The starting design is an 81-residue helical minibinder, and it has no well-defined place to sit on its target, a 5-hydroxyisourate hydrolase from Vibrionaceae. Every structure and binding outcome here is computed rather than measured.

Target sequence: MKLTAALLTLTTVVSTSALADISVHVLDTNKGMPGRNIEVSLYENVGDNWKLIDKQTTDENGRVKKFDFGESLNYRVVFDVKQFFSSQNVDAFYEQIPVDFKIKNKNEHYHIPLLLSPYAYSTYRGN

Starting binder sequence: DDDIDELIYAFMRLFKDHKRAVAERAPDPNLIRLLEALFLRFVDYLLKLPEEPPDPEDFRREARRAFSRFMARLERIARRR

A model of the two together, with the target as the first chain:
């Protein structure tokens, strides 16, 4: 049975950017607020080696608005959540959360939300 | 996008209140972690709706209804321990 309920298919409307890029958004589901001041590292895979290409920190809205692509189509973002939890005196399971993904081309925007709690997380491709 | 974020944060805050109420009745860290995992799956479901949105007000209304049903289910799980 398909529950194509009245619950509507909703695409988060991400403004089309003039440049295709990668963005992330951390939501602190434990506190109900943005995940601020989380270090996020972007790597690309070159010849079976991961090469760091950028490192930024989430802003007041829990976002890194833009990472530029590197040369490759294979990427890893690493959310460094250890200090985020320890600075709040929160007992947490995770220290780093890597998300590996591939892109079809460099003409699209790729958005990666992280729904973060101390003992669980979820991530997916946003649009 | 800010509108969706605001709705999700409101649901998170209501869930936080529910966790507190459950913990005050019967402290059980394993139950709290289960409720958290279930809530993350619910939020994940709401955020993975990739198609073009219909009327935004209808979406908010349906999301609130879905949230209410989900929270009632969480309370049933919490009381069954």
């Amino acid at each position: 049975m398909k529950l194509t309920a009245a619950l509507l298919t909703l695409t988060t409307v991400v403004s089309t950017s003039a440049l295709a890029d990668i963005s992330v958004h951390v939501l602190d589901t434990n506190k109900g607020m943005p995940g601020r001041n989380i270090e996020v590292s972007l790597y690309e895979n070159v010849g079976d080696n991961w090469k760091l290409i950028d490192k930024q920190t989430t802003d007041e809205n829990g976002r890194v608005k833009k990472f530029d692509f590197g040369e490759s189509l294979n990427y890893r973002v690493v959310f460094d959540v250890k200090q985020f939890f320890s600075s709040q005196n929160v007992d947490a399971f995770y220290e780093q959360i890597p998300v590996d993904f591939k892109i079809k081309n460099k003409n699209e925007h790729y958005h990666i939300p992280l729904l973060l709690s101390p003992y669980a997380y979820s991530t997916y491709r946003g649009n | 996008d800010d509108d969706i974020d605001e709705l999700i944060y409101a649901f998170m805050r209501l869930f936080k209140d529910h966790k507190r109420a459950v913990a005050e009745r019967a402290p059980d860290p394993n139950l709290i972690r289960l409720l958290e995992a279930l809530f993350l799956r619910f939020v994940d479901y709401l955020l993975k709706l990739p198609e073009e949105p219909p009327d935004p007000e209808d979406f908010r209304r349906e999301a609130r209804r879905a949230f209410s049903r989900f929270m009632a289910r969480l309370e049933r799980i919490a009381r069954r321990r």

Each candidate makes a few substitutions in the binder and is compared with the best design so far.

## Candidate 1

E36->V and L49->F swap an acid for a greasy side chain and a leucine for an aromatic ring, both in helix 2. Neither original residue has a reliable target contact. When evaluated, the pair hurts predicted binding. The binder still has no definite pose, so contacts cannot explain the drop.

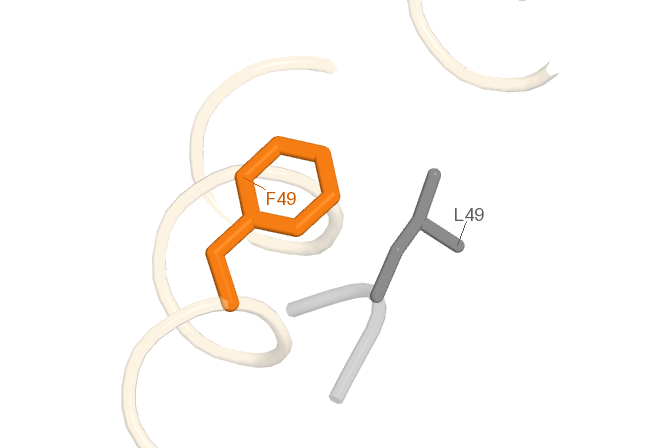
L49->F, with no target residue near enough to draw; in the close-ups, old side chains are gray, new ones orange and target residues blue. These views use one predicted model apiece and draw its polar contacts as dashes; only those that persist from model to model count as bonds in the text.

## Candidate 2

D1->F at the N-terminus and E62->L in helix 3 replace two acids, neither with a known partner, with hydrophobic residues. The pair appears inconsequential for predicted binding. No pose emerges, and the starting design stays.

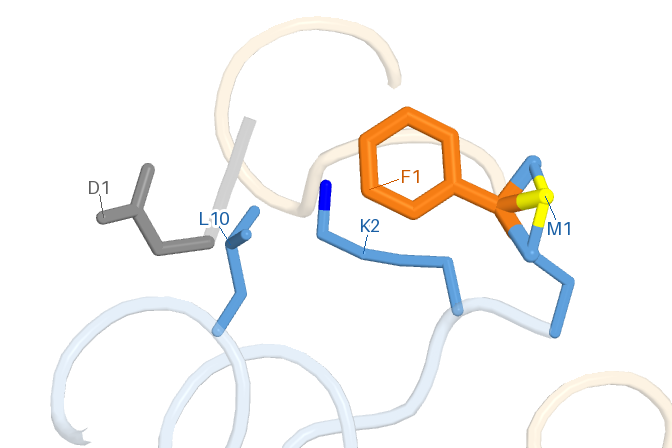
D1->F, shown with the target's M1, K2 and L10.

## Candidate 3

L47->I moves a branch point in helix 2, and D58->V removes a charge from helix 3. Neither position has established contacts. Affinity is predicted to stay about level, and the binder's placement remains uncertain.

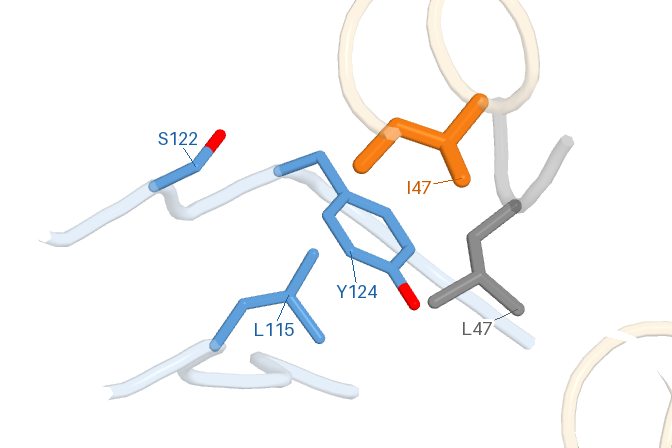
L47->I, shown with the target's L115, S122 and Y124.

## Candidate 4

D5->E, Y9->L and R13->Y rework one face of helix 1, which has no assignable contacts. Under these substitutions, the modelled interface becomes neither stronger nor weaker. With no settled pose before or after, that says little about what these positions need.

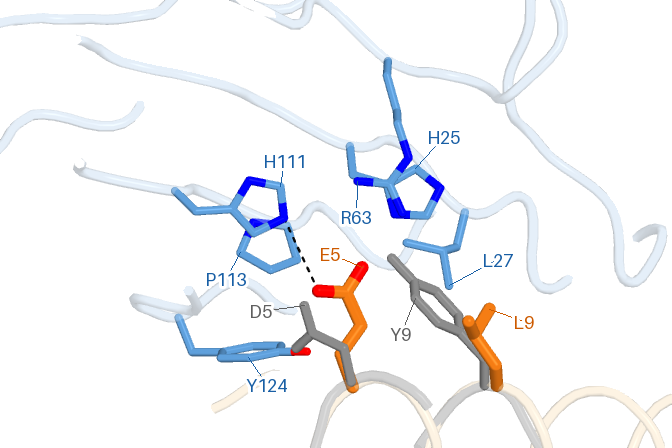
Y9->L and D5->E, shown with target residues including H25, L27 and R63.

## Candidate 5

Y9->F removes a hydroxyl from helix 1, and L49->S puts a small polar residue in helix 2. Again, the old residues have no dependable partners. In predicted binding, the variant is essentially unchanged. It finds no clear site, and the starting design remains the best so far.

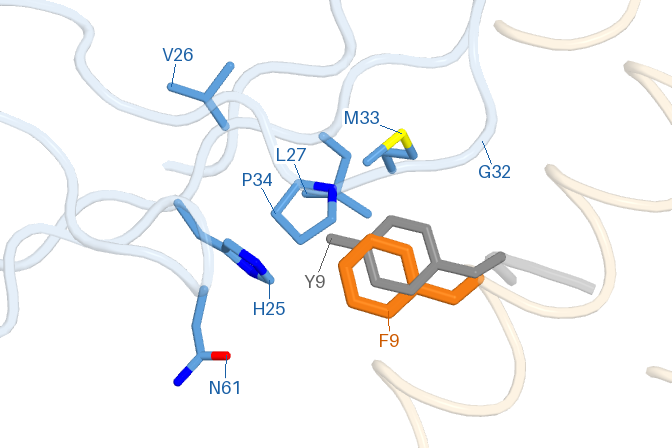
Y9->F, shown with target residues including H25, L27, M33 and P34.

## Candidate 6

L40->I, D44->K and E51->R all fall in helix 2, as yet without defined contacts, and two of them turn a negative charge positive. The result is a large gain in predicted affinity, and all three are carried forward.

The binder now has a definite pose. I40 rests against the target's T29 and L115, while K44 lies on the target's L115 and Y124 and hydrogen-bonds to its S122. Lysine plausibly suits this patch because its long carbon stem can cover greasy surface while its tip reaches a hydroxyl, a combination aspartate is too short to offer. R51 looks less comfortable, close to the target's similarly positive R63. No single substitution can be given the credit.

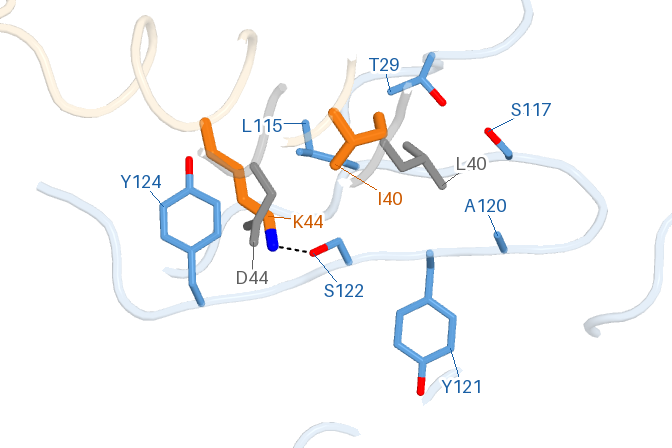
L40->I and D44->K, shown with target residues including T29, L115, S122 and Y124.

## Candidate 7

M12->F replaces a helix 1 methionine nestled against the target's L27, T29 and G32. R51->E reverses the charge near the target's R63. On evaluation, the pair badly hurts predicted binding and is discarded.

The binder loses its defined pose. A rigid ring may not fit where flexible methionine does, though this candidate alone cannot separate the two substitutions.

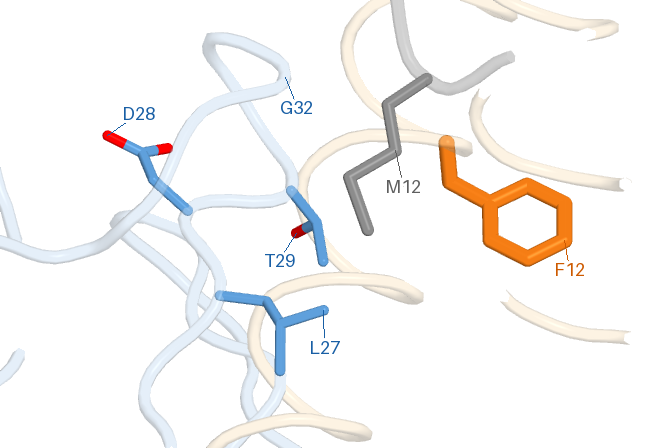
M12->F, shown with the target's L27, D28, T29 and G32.

## Candidate 8

K44->P and L47->Y alter neighboring turns of helix 2. K44 engages the target's L115, S122 and Y124, and L47 touches the target's L27 and Y124. The pair appears highly detrimental to predicted binding.

P44 still meets the target's L115 and Y124 but cannot bond to its S122, and Y47 keeps only the target's L27. The pose shifts, and the binder's K48 lets go of the target's Y124 and N127. Proline tends to kink a helix, which may contribute, as may tyrosine's bulk.

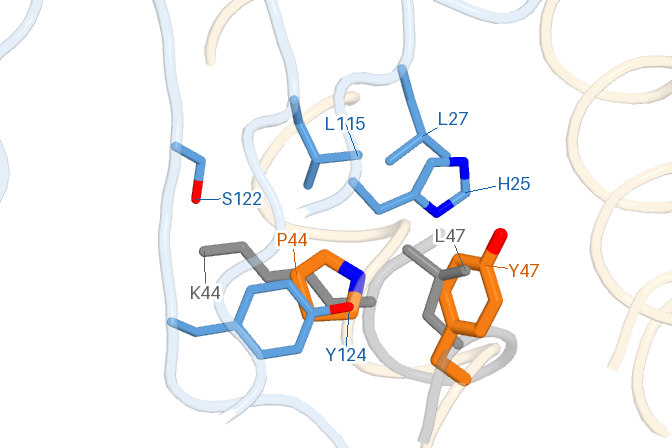
K44->P and L47->Y, shown with the target's H25, L27, L115, S122 and Y124.

## Candidate 9

R51->E and E52->R swap adjacent charges at the end of helix 2. R51 sits near the target's R63, while E52, in the following loop, has no lasting contact. Affinity is predicted to rise, and this becomes the best design so far.

E51 leans on the target's N127, and R52 has no steady partner. Helix 1 also adjusts: D2 and Y9 gain hydrogen bonds to the target's N61, and D5 settles against it. A few contacts go, including the salt bridge from the binder's D1 to the target's R63. Relief of charge repulsion is a plausible reason for the gain, though R52 may contribute. Since R51->E is compatible with improvement here, suspicion in candidate 7 falls mainly on M12->F.

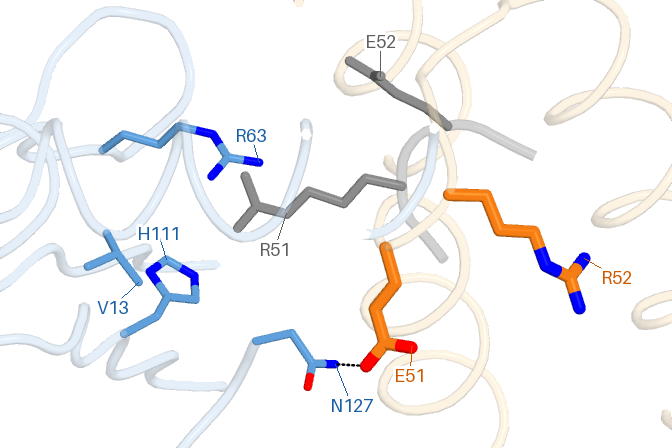
R51->E and E52->R, shown with the target's V13, R63, H111 and N127.

## Candidate 10

K19->V in helix 1 and R64->E in helix 3 remove two positive residues, neither in steady touch with the target. Under these substitutions, the interface is expected to weaken.

The new residues make no steady contacts either, but the binder's K16 loses its hold on the target's loop of T29, N30 and K31. Valine is a poor helix former and could disturb K16, one turn away, though the contacts do not establish a cause.

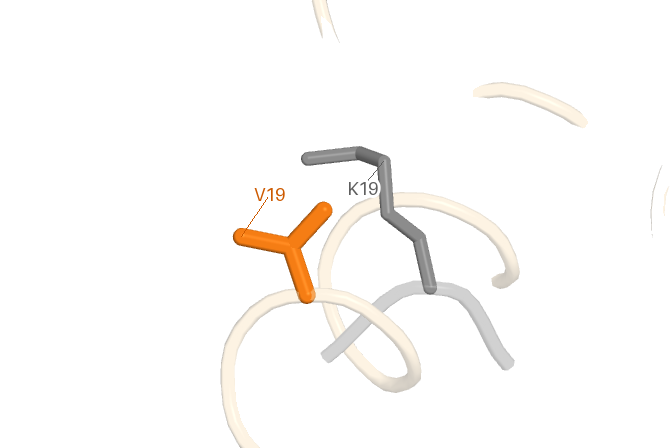
K19->V, with no target residue near enough to draw.

## Candidate 11

D5->S, Y9->W and K16->L change three well-connected residues of helix 1. D5 touches the target's N61 and forms a salt bridge with its R63. Y9 covers the target's L27, M33 and P34, and hydrogen-bonds to its H25 and the backbone of its N61. K16 bonds to the target's backbone at T29 and N30 and lies along its N30 and K31. In predicted binding, the variant is severely impaired.

No reliable pose survives. Serine lacks the charge, tryptophan the hydroxyl and leucine the hydrogen-bonding tip of the residues they replace, so any or all could be responsible.

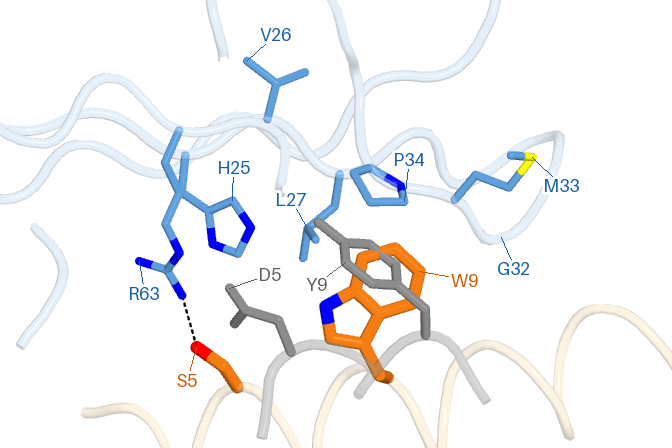
Y9->W and D5->S, shown with target residues including H25, L27, M33, P34 and R63.

## Candidate 12

D5->E lengthens the acid that meets the target's N61 and R63. V43->A shrinks a helix 2 residue resting on the target's L115. The outcome is a large loss of predicted affinity.

E5 keeps the salt bridge but leans on the target's H25 instead of its N61, and A43 still touches the target's L115. The binder's D2 and Y9 lose their bonds to the target's N61, and K16 loses its bond to the target's T29. The longer acid may displace helix 1, or alanine may leave helix 2 undersupported.

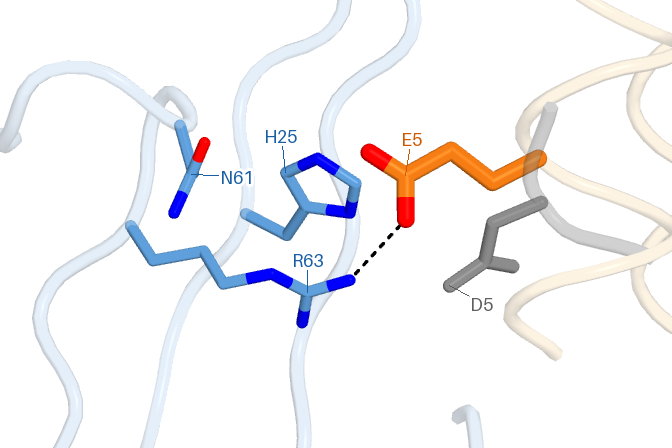
D5->E, shown with the target's H25, N61 and R63.

## Candidate 13

I8->V trims a helix 1 residue that only grazes the target's L27. K44->Q neutralizes the lysine spanning the target's L115, S122 and Y124, and L47->M replaces a leucine on the target's L27. When evaluated, the trio greatly hurts predicted binding.

V8 and M47 keep their predecessors' contacts. Q44 retains the target's S122 and Y124 but misses its L115, and the binder's D2, D5 and Y9 all release the target's N61. Together with candidate 8, this suggests that position 44 benefits from both greasy reach and a polar tip, although neither candidate isolates it.

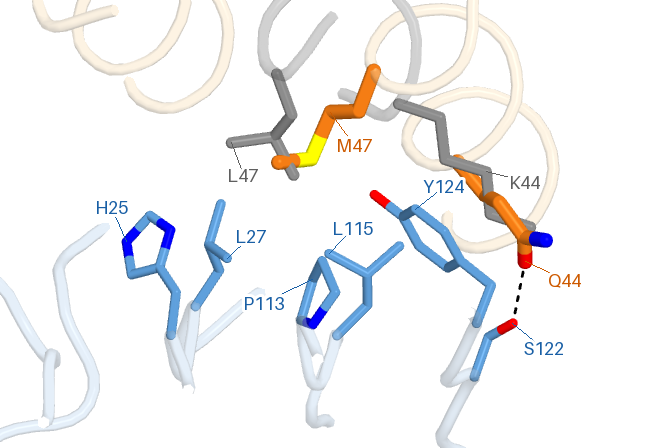
K44->Q and L47->M, shown with target residues including L27, L115, S122 and Y124.

## Candidate 14

F39->N and E51->D put smaller residues in helix 2, where F39 presses on the target's T29 and E51 on its N127. The pair appears detrimental to predicted binding.

N39 trades packing for a hydrogen bond to the backbone of the target's T29, while D51, perhaps too short, has no steady partner. The binder's E36 and I40 gain contacts among the target's S117, Y119 and A120, but helix 1 again loses the target's N61. The new contacts apparently do not repay the lost ones.

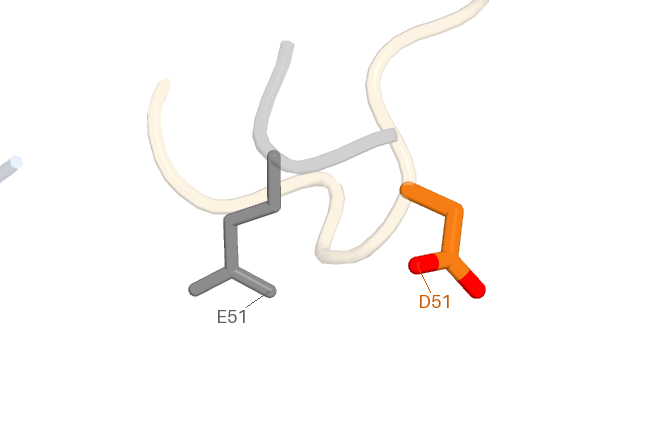
E51->D, with no target residue near enough to draw.

## Candidate 15

I8->L and I40->L exchange two isoleucines for their isomer. I8 brushes the target's L27, and I40 sits on its T29. Affinity is predicted to sink far below that of the best design so far.

L8 still only brushes the target's L27. L40 touches more than before, adding the target's L115, A120 and Y121, yet the pose shifts and helix 1 comes away from the target's N61. Leucine's different branching may seat the binder less favorably, though a role for L8 cannot be excluded.

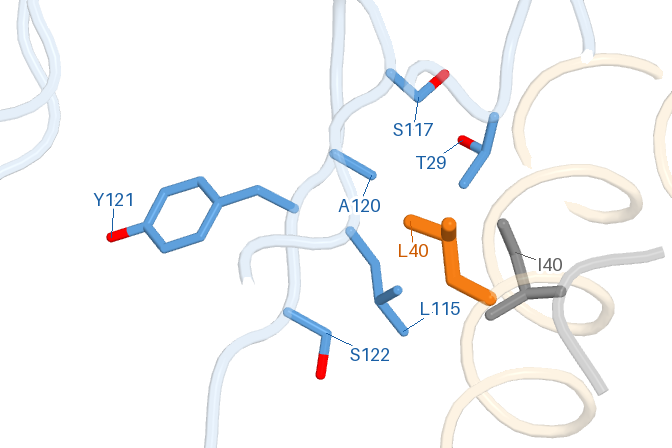
I40->L, shown with target residues including T29, L115, A120 and Y121.

## Candidate 16

F39->Y and I40->L alter two helix 2 residues that both lie against the target's T29, and R64->E reverses a helix 3 charge with no regular contact. Under these substitutions, the modelled interface becomes much weaker.

The binder no longer has a dependable pose. I40->L and R64->E each appeared in an earlier setback, and the added hydroxyl at position 39 may fit poorly, so the blame cannot be assigned.

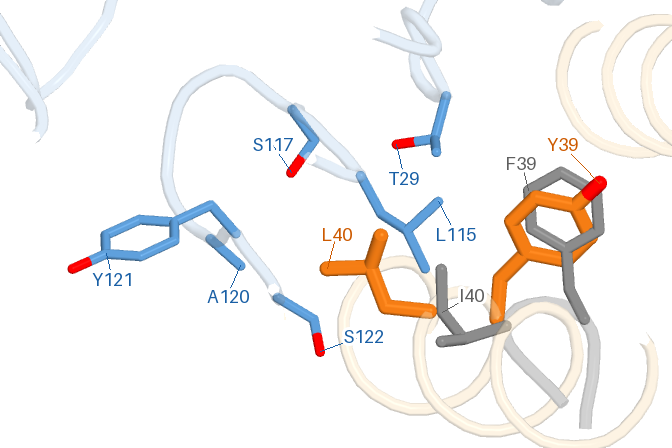
I40->L and F39->Y, shown with target residues including T29, L115, A120 and Y121.

## What the target wants

The best design overall is candidate 9, with a well-defined interface and far better predicted binding than the start. It carries L40->I, D44->K and E52->R, with position 51 back at its original glutamate.

Final binder sequence: DDDIDELIYAFMRLFKDHKRAVAERAPDPNLIRLLEALFIRFVKYLLKLPERPPDPEDFRREARRAFSRFMARLERIARRR

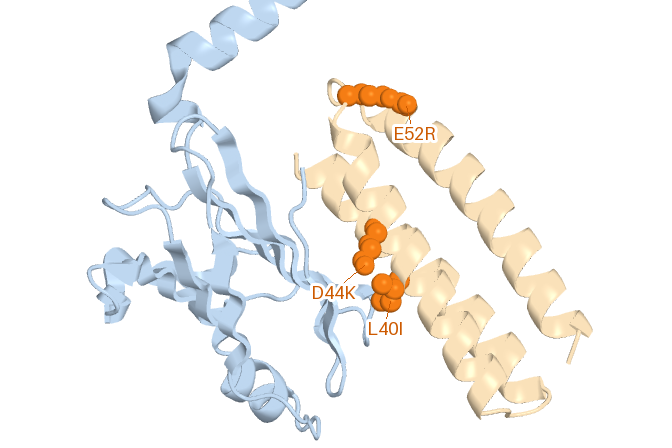
The final complex, with the target pale blue, the binder pale orange and the side chains that differ from the start as orange spheres.

The predictions favor two helices laid across the target's strands and adjoining loops. Substitutions were always made in groups, so the preferences at single positions are inferences.

On helix 1, they favor short acids at D2 and D5 beside the target's N61, with D5 also pairing with the target's R63. Y9 supplies both a ring for packing and hydrogen bonds, and flexible M12 fits against the target's L27, T29 and G32. Long hydrogen-bond donors, R13 and K16, reach the target's backbone at G32 and at T29 and N30, respectively.

On helix 2, they favor hydrophobic side chains: F39 and I40 on the target's T29, V43 on its L115 and L47 on its L27. K44 spans the target's L115, S122 and Y124 with a greasy stem and polar tip, and E51 is long enough to meet the target's N127.

The models argue against a positive charge at position 51 near the target's R63, an aromatic ring at 12, proline at 44 and leucine at 40. They also discourage trading away the contacts with the target's N61 for new ones around its Y119 and A120, an exchange that repeatedly accompanies weaker predicted binding.